The target was ribosome-binding factor A from a Flavobacteriales bacterium.

Target sequence: MENRRQQKIAKVLKQDLAVLFQRESRTMFNGAFITVTSVRVTADLSYAKVHLSIMGKNDENILETVKTKSVEIRTIIAKQVRHQMRKVPNFQFYIDDSLDYYEQIDELLKK

Starting minibinder: GSEDEIIDKAQELAQKFQDALQSGDKDAAKYWYARAKALLENNGATQLMKPFLIWVKTILEKNEDQ

Predicted complex (target, then binder):
Amino acid sequence: MENRRQQKIAKVLKQDLAVLFQRESRTMFNGAFITVTSVRVTADLSYAKVHLSIMGKNDENILETVKTKSVEIRTIIAKQVRHQMRKVPNFQFYIDDSLDYYEQIDELLKK
Amino acid sequence: GSEDEIIDKAQELAQKFQDALQSGDKDAAKYWYARAKALLENNGATQLMKPFLIWVKTILEKNEDQ
Repeated sequence: MENRRQQKIAKVLKQDLAVLFQRESRTMFNGAFITVTSVRVTADLSYAKVHLSIMGKNDENILETVKTKSVEIRTIIAKQVRHQMRKVPNFQFYIDDSLDYYEQIDELLKK
Repeated sequence: GSEDEIIDKAQELAQKFQDALQSGDKDAAKYWYARAKALLENNGATQLMKPFLIWVKTILEKNEDQ
């Protein structure tokens, strides 16, 4: 179970990574819609495990691009969050294969 | 191919969904969601449905936090 510091870091990283993937969709990721579905930080704060969902052409190539650019992505995020944290974890990227979305969307649309 | 065309159209409709939510037009957002969902269902695009639903869920949750 993540402690409060891990959860706080994970929340910040999820928000900033989501903005980065949206901003750089056309420039770095061939127009793909990349969604950050979860971020989990290791207990020693060394790694952030980031799960993504990719909607776009050549999604396997997009995942490889994200992995290949992981150091560049981390550098960008570190500059953006330097006032909130001094050391940003290294990112490890994975595809999200979780289930059960239909009922959640219908409920959200009703609100 | 035709899969690429479906992906392009689904992304277009997903963007219209997001734009409608951001402008506060929930009726338009429901319309674009239904259009995109029908596009994917009618074309048997099951591999695209999950990323689309995740995108929609994420946009809806973000809108709720405002």

Every structure and binding verdict here came from a computed prediction of the interface, and none was measured.

The first step made three swaps in the binder's third helix: K50L, F52M and E64A. The starting design had no reliable placement on the target, so the old residues had no known partners. Here was the deal with this variant: it was predicted to bind worse. It also lacked a dependable pose, leaving the cause unclear, and the starting sequence remained the working design.

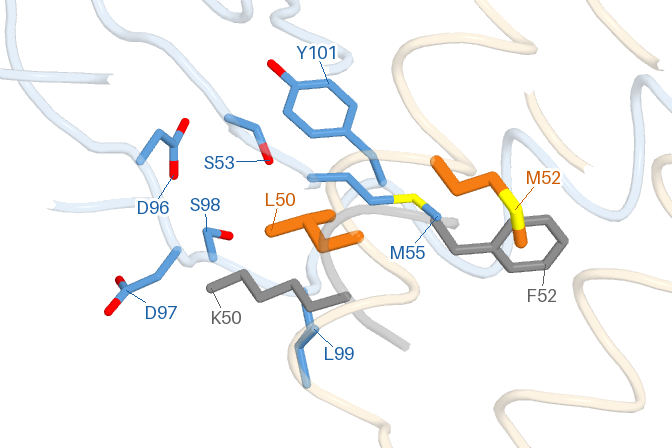
K50L and F52M, with old side chains in gray, new ones in orange and target residues, including S53, M55, L99 and Y101, in blue. In every panel, a dashed line is a polar contact in that particular model; only those that persist from model to model count as bonds in the text.

Next came Q15F in helix 1 and K30R in helix 2, again with no established contacts to lose. The short version for this pair: likely worse binding. The variant found no convincing position on the target, so there were no contacts to explain the drop.

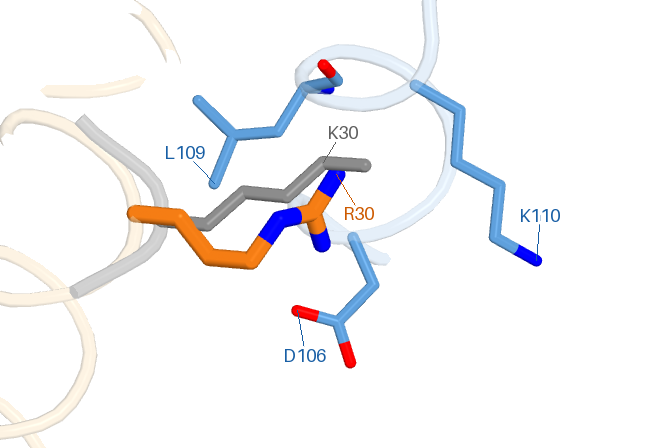
K30R beside target D106, L109 and K110.

Q15A and F17K followed, trimming one helix 1 side chain and putting a charge in place of an aromatic ring. What the old residues touched was unknown. Predicted binding after these swaps was weaker. The pose stayed uncertain, and neither swap could be singled out.

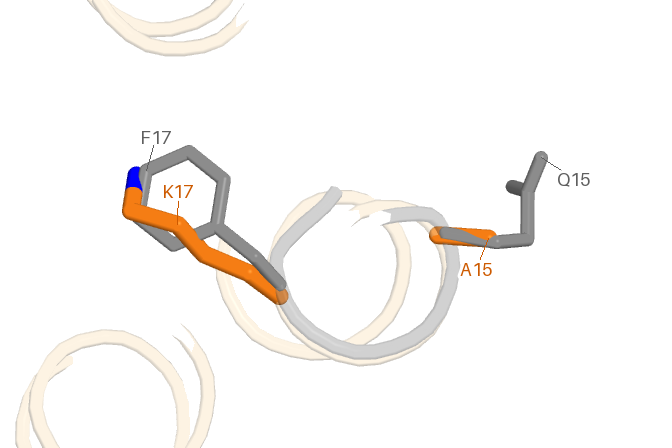
F17K and Q15A, with the old binder overlaid on the new pose and no target residue near enough to draw.

I54T put a small polar side chain in helix 3, replacing an isoleucine with no assigned partner. The modelled interaction with the target was essentially unaffected. The threonine could not be placed with confidence either, and the swap was not kept.

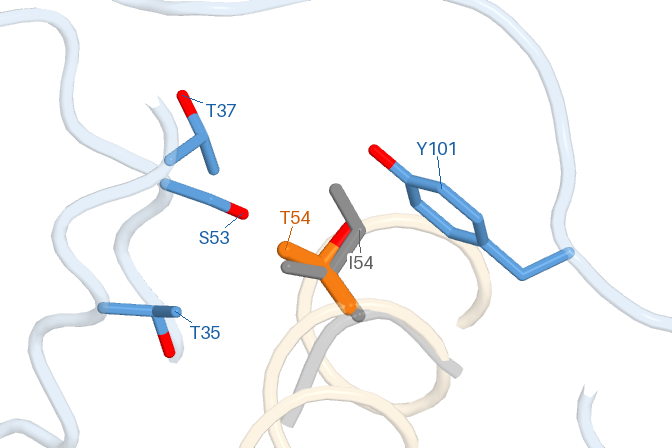
I54T with target T35, T37, S53 and Y101.

The next step paired Q15K in helix 1 with P51N in helix 3, both at positions without known contacts. This variant was expected to bind about as well as the working design. It did, however, settle into a readable pose. Binder K15 grazed target F33, while binder N51 hydrogen-bonded to target S53 and the backbone of target I54, and rested against target I54 and M55. Unlike proline, asparagine can donate hydrogen bonds, but these contacts brought no clear gain and the working design stayed as it was.

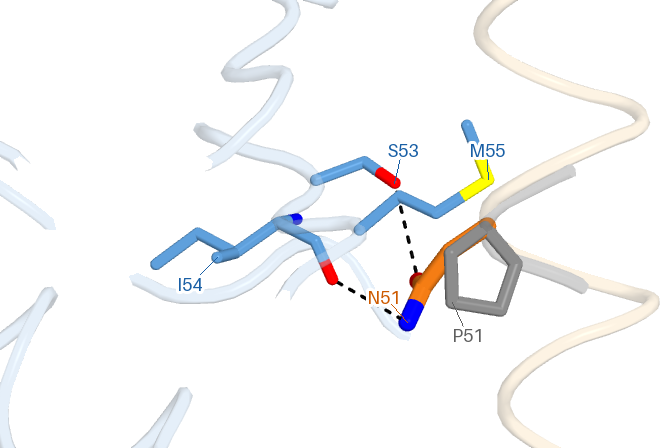
P51N with target S53, I54 and M55.

Q11W added a bulky ring to helix 1, while L53E and W55K put charges in place of two hydrophobic residues in helix 3. None of the originals had a defined partner. In short, binding was likely worse. Losing hydrophobic side chains may have hurt the fold or the interface, but without a trustworthy pose that remained a guess.

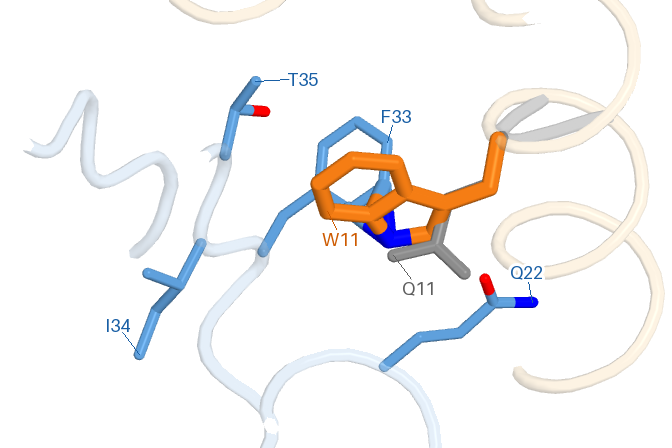
Q11W with target Q22, F33, I34 and T35, with the old binder overlaid on the new pose.

Y33N in helix 2 then arrived with K50E and L60I in helix 3, still with no picture of what the old residues touched. Computed binding came out weaker. This variant had no settled position either, and the effects of the lost ring, the reversed charge and the altered branching could not be separated.

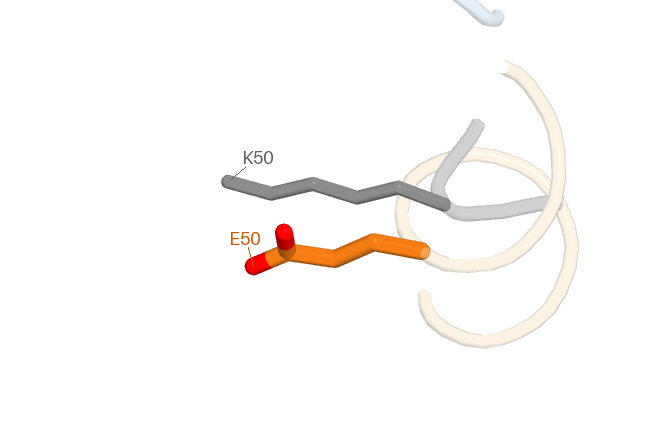
K50E, with the old binder superimposed on the new pose and no target residue within drawing range.

A14G removed a methyl group from helix 1, at another site with no known target contact. The predicted interaction suffered. Glycine tends to loosen helices, but no reliable pose emerged to show whether that mattered here.

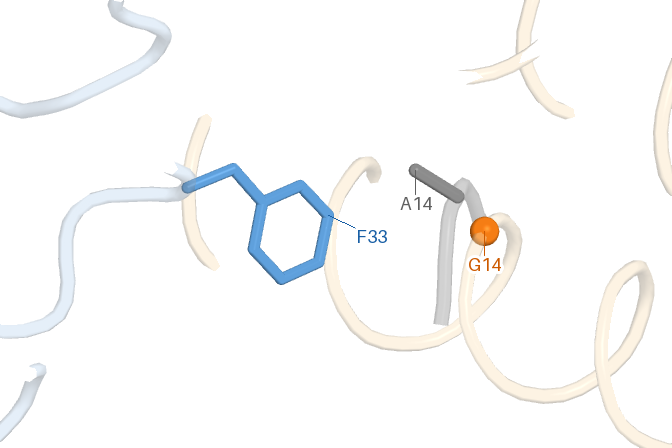
A14G near target F33.

K50N and K62V replaced two helix 3 lysines whose partners were likewise unknown. Here was the deal with this pair: the variant was predicted to bind better, and it became the working design. It had a defined pose, in which binder N50 hydrogen-bonded to the backbone of target S98 and leaned on target L99. Binder V62 made no lasting contact. A short, neutral amide may have suited that stretch of the target better than lysine did. The leucine and glutamate tried earlier could not have donated a side-chain hydrogen bond, though no step changed position 50 alone.

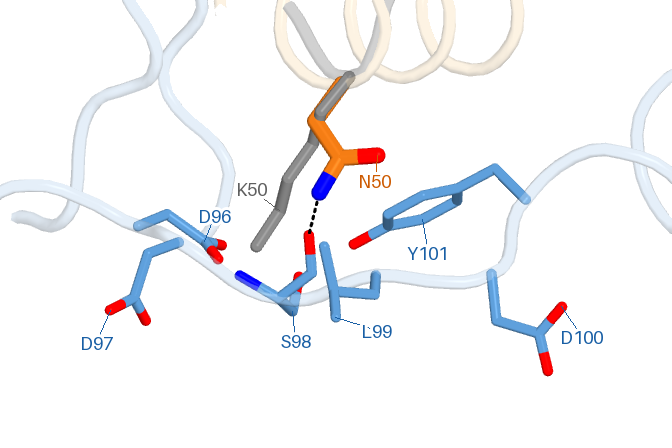
K50N alongside target residues D96 through Y101.

On this new background, I54F enlarged a helix 3 residue that sat against target T35, S53 and Y101. The short version for I54F: likely much worse binding. The pose was no longer dependable. Since the smaller threonine had made little difference, albeit in a design with no clear pose, a plausible reading was that the ring was too big for the site.

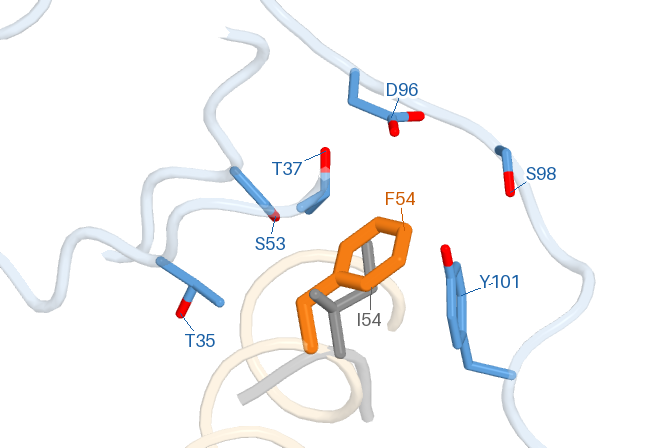
I54F among target residues including T35, T37, S53 and Y101.

L53W changed the neighboring binder leucine, which lay against target Y102 and I105. Modelled binding after this swap was weaker. The placement again became uncertain, perhaps because tryptophan's broad, rigid ring could not fit where leucine had.

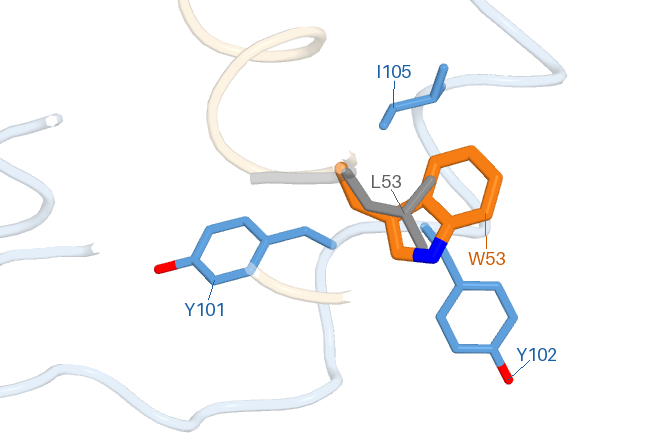
L53W with target Y101, Y102 and I105.

Q11I altered a helix 1 glutamine that hydrogen-bonded to the backbone of target G31 and M55 and touched target F33 and M55. The interaction was predicted to suffer, and the variant lost its clear pose. Isoleucine's side chain cannot form hydrogen bonds, which suggested that the glutamine's polar tip had helped anchor the helix.

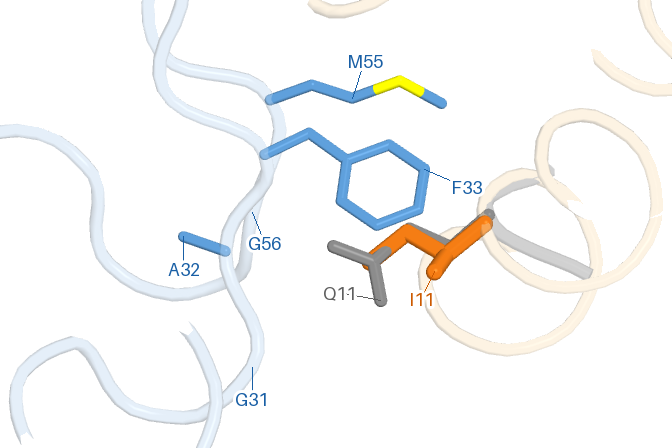
Q11I with target G31, A32, F33, M55 and G56.

Q15H in helix 1 came together with P51K and T58Q in helix 3. Beforehand, binder Q15 only brushed target F33, binder P51 rested on target I54 and M55, and binder T58 met target T35. This variant was predicted to bind far better, and all three swaps entered the working design.

Binder H15 hydrogen-bonded to target S25 and nestled against target R26, G31 and F33. Binder K51 kept the proline's packing partners, adding a hydrogen bond to the backbone of target I54 and a salt bridge to target D59. Binder Q58 touched target A18 and T35 and hydrogen-bonded to the backbone of target V36. Each new side chain combined packing with a polar group that reached a partner, a likely reason for the gain, although the credit could not be divided.

Elsewhere, binder D8 met target K57, binder Q18 hydrogen-bonded to the backbone of target Q22, and binder D19 formed a salt bridge with target R26. Binder K37 and M49 let go of target Y102, and binder N50 lost its bond to target S98.

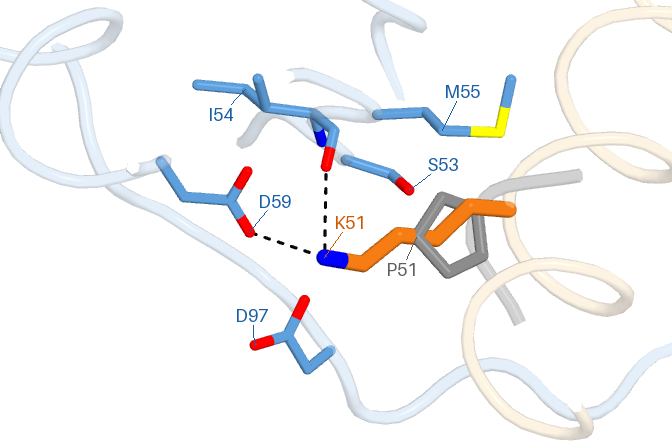
P51K with target S53, I54, M55, D59 and D97.

The next step combined K30Q in helix 2 with Q58H and V62L in helix 3. Binder K30 lay on target L109, binder Q58 engaged target A18, T35 and V36, and binder V62 now touched target V19. The upshot was likely worse binding, and the swaps were dropped. Binder Q30 still reached target L109, and binder L62 spread across target A18, V19 and Q22, but binder H58 kept only target T35. The lost backbone hydrogen bond at position 58 was the natural suspect, though it was not tested separately.

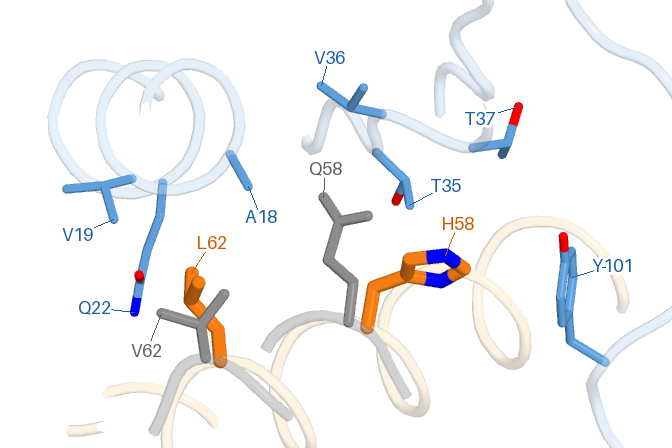
Q58H and V62L with target residues including A18, V19, Q22, T35 and V36.

Q18Y replaced the helix 1 glutamine that hydrogen-bonded to the backbone of target Q22. Predicted binding after Q18Y was stronger, and the swap was carried forward. The tyrosine gave up that bond and lay against target Q22 instead. At this spot on a target helix, a broad ring surface was apparently worth more than the polar contact.

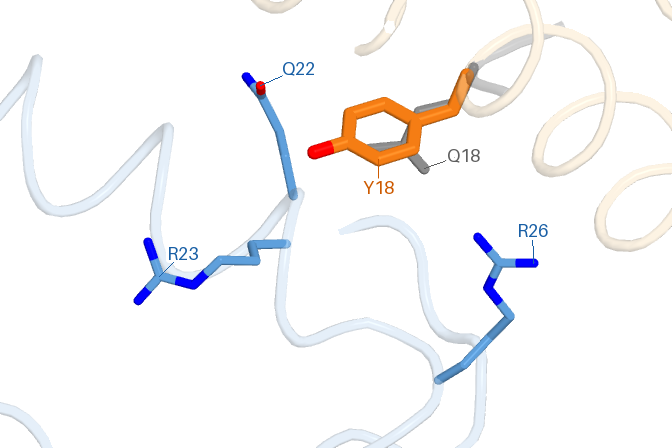
Q18Y beside target Q22, R23 and R26.

E3R and A14G both changed helix 1, where binder E3 had no persistent contact and binder A14 sat against target F33. The modelled interaction benefited greatly, and both swaps were kept. Binder R3 hydrogen-bonded to the backbone of target K57, while binder G14 only skimmed target F33. Binder Q11 regained a hydrogen bond to the backbone of target M55, binder H15 added one to the backbone of target G31, and binder K51 formed a salt bridge with target D97. Binder D8 lost its packing against target K57, though the two were linked by a salt bridge.

Arginine's reach may have secured the end of the helix, and glycine may have let it settle closer. Yet A14G alone had lowered predicted binding in the starting design, so either its effect depended on the surroundings or E3R outweighed it.

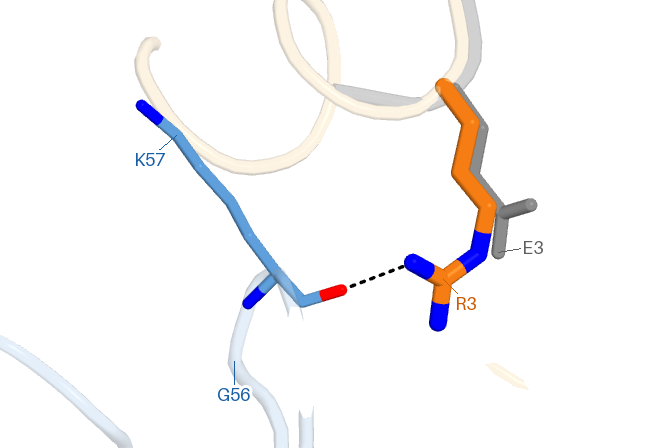
E3R with target G56 and K57.

That variant was the best design overall, with a confidently modelled interface and far better predicted binding than the start. It carried E3R, A14G, Q15H, Q18Y, K50N, P51K, T58Q and K62V.

Final sequence: GSRDEIIDKAQELGHKFYDALQSGDKDAAKYWYARAKALLENNGATQLMNKFLIWVKQILEVNEDQ

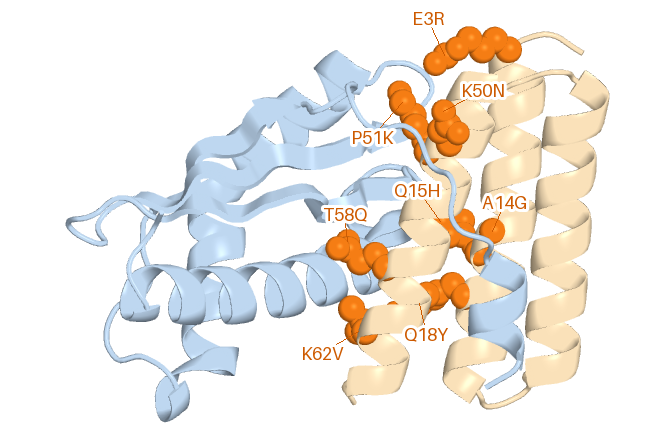
The whole final complex, with the target in pale blue, the binder in pale orange and side chains that differ from the start as orange spheres.

Above all, the predictions favored polar side chains able to reach the target's exposed backbone. Binder R3 did this at target K57, binder Q11 at target G31 and M55, binder H15 at target G31, binder K51 at target I54, and binder Q58 at target V36. Complementary charges accompanied those bonds, with binder K51 facing target D59 and D97, binder K57 facing target E103, and binder D8, D19 and E64 facing target K57, R26 and K111, respectively.

For packing, the predictions favored a tyrosine at binder position 18 against target Q22, and medium-sized aliphatic residues at binder positions 53 and 54. The best model also covered target F33 with binder F52 and W55, and the target's I105, L108 and L109 patch with binder F17, Y33, V56 and L60, although no step tested those binder residues individually. The swaps to avoid, by these predictions, were large aromatics at binder positions 53 and 54, a hydrophobic replacement such as isoleucine for binder Q11 and, less certainly, any change that cost binder Q58 its hold on the target's backbone.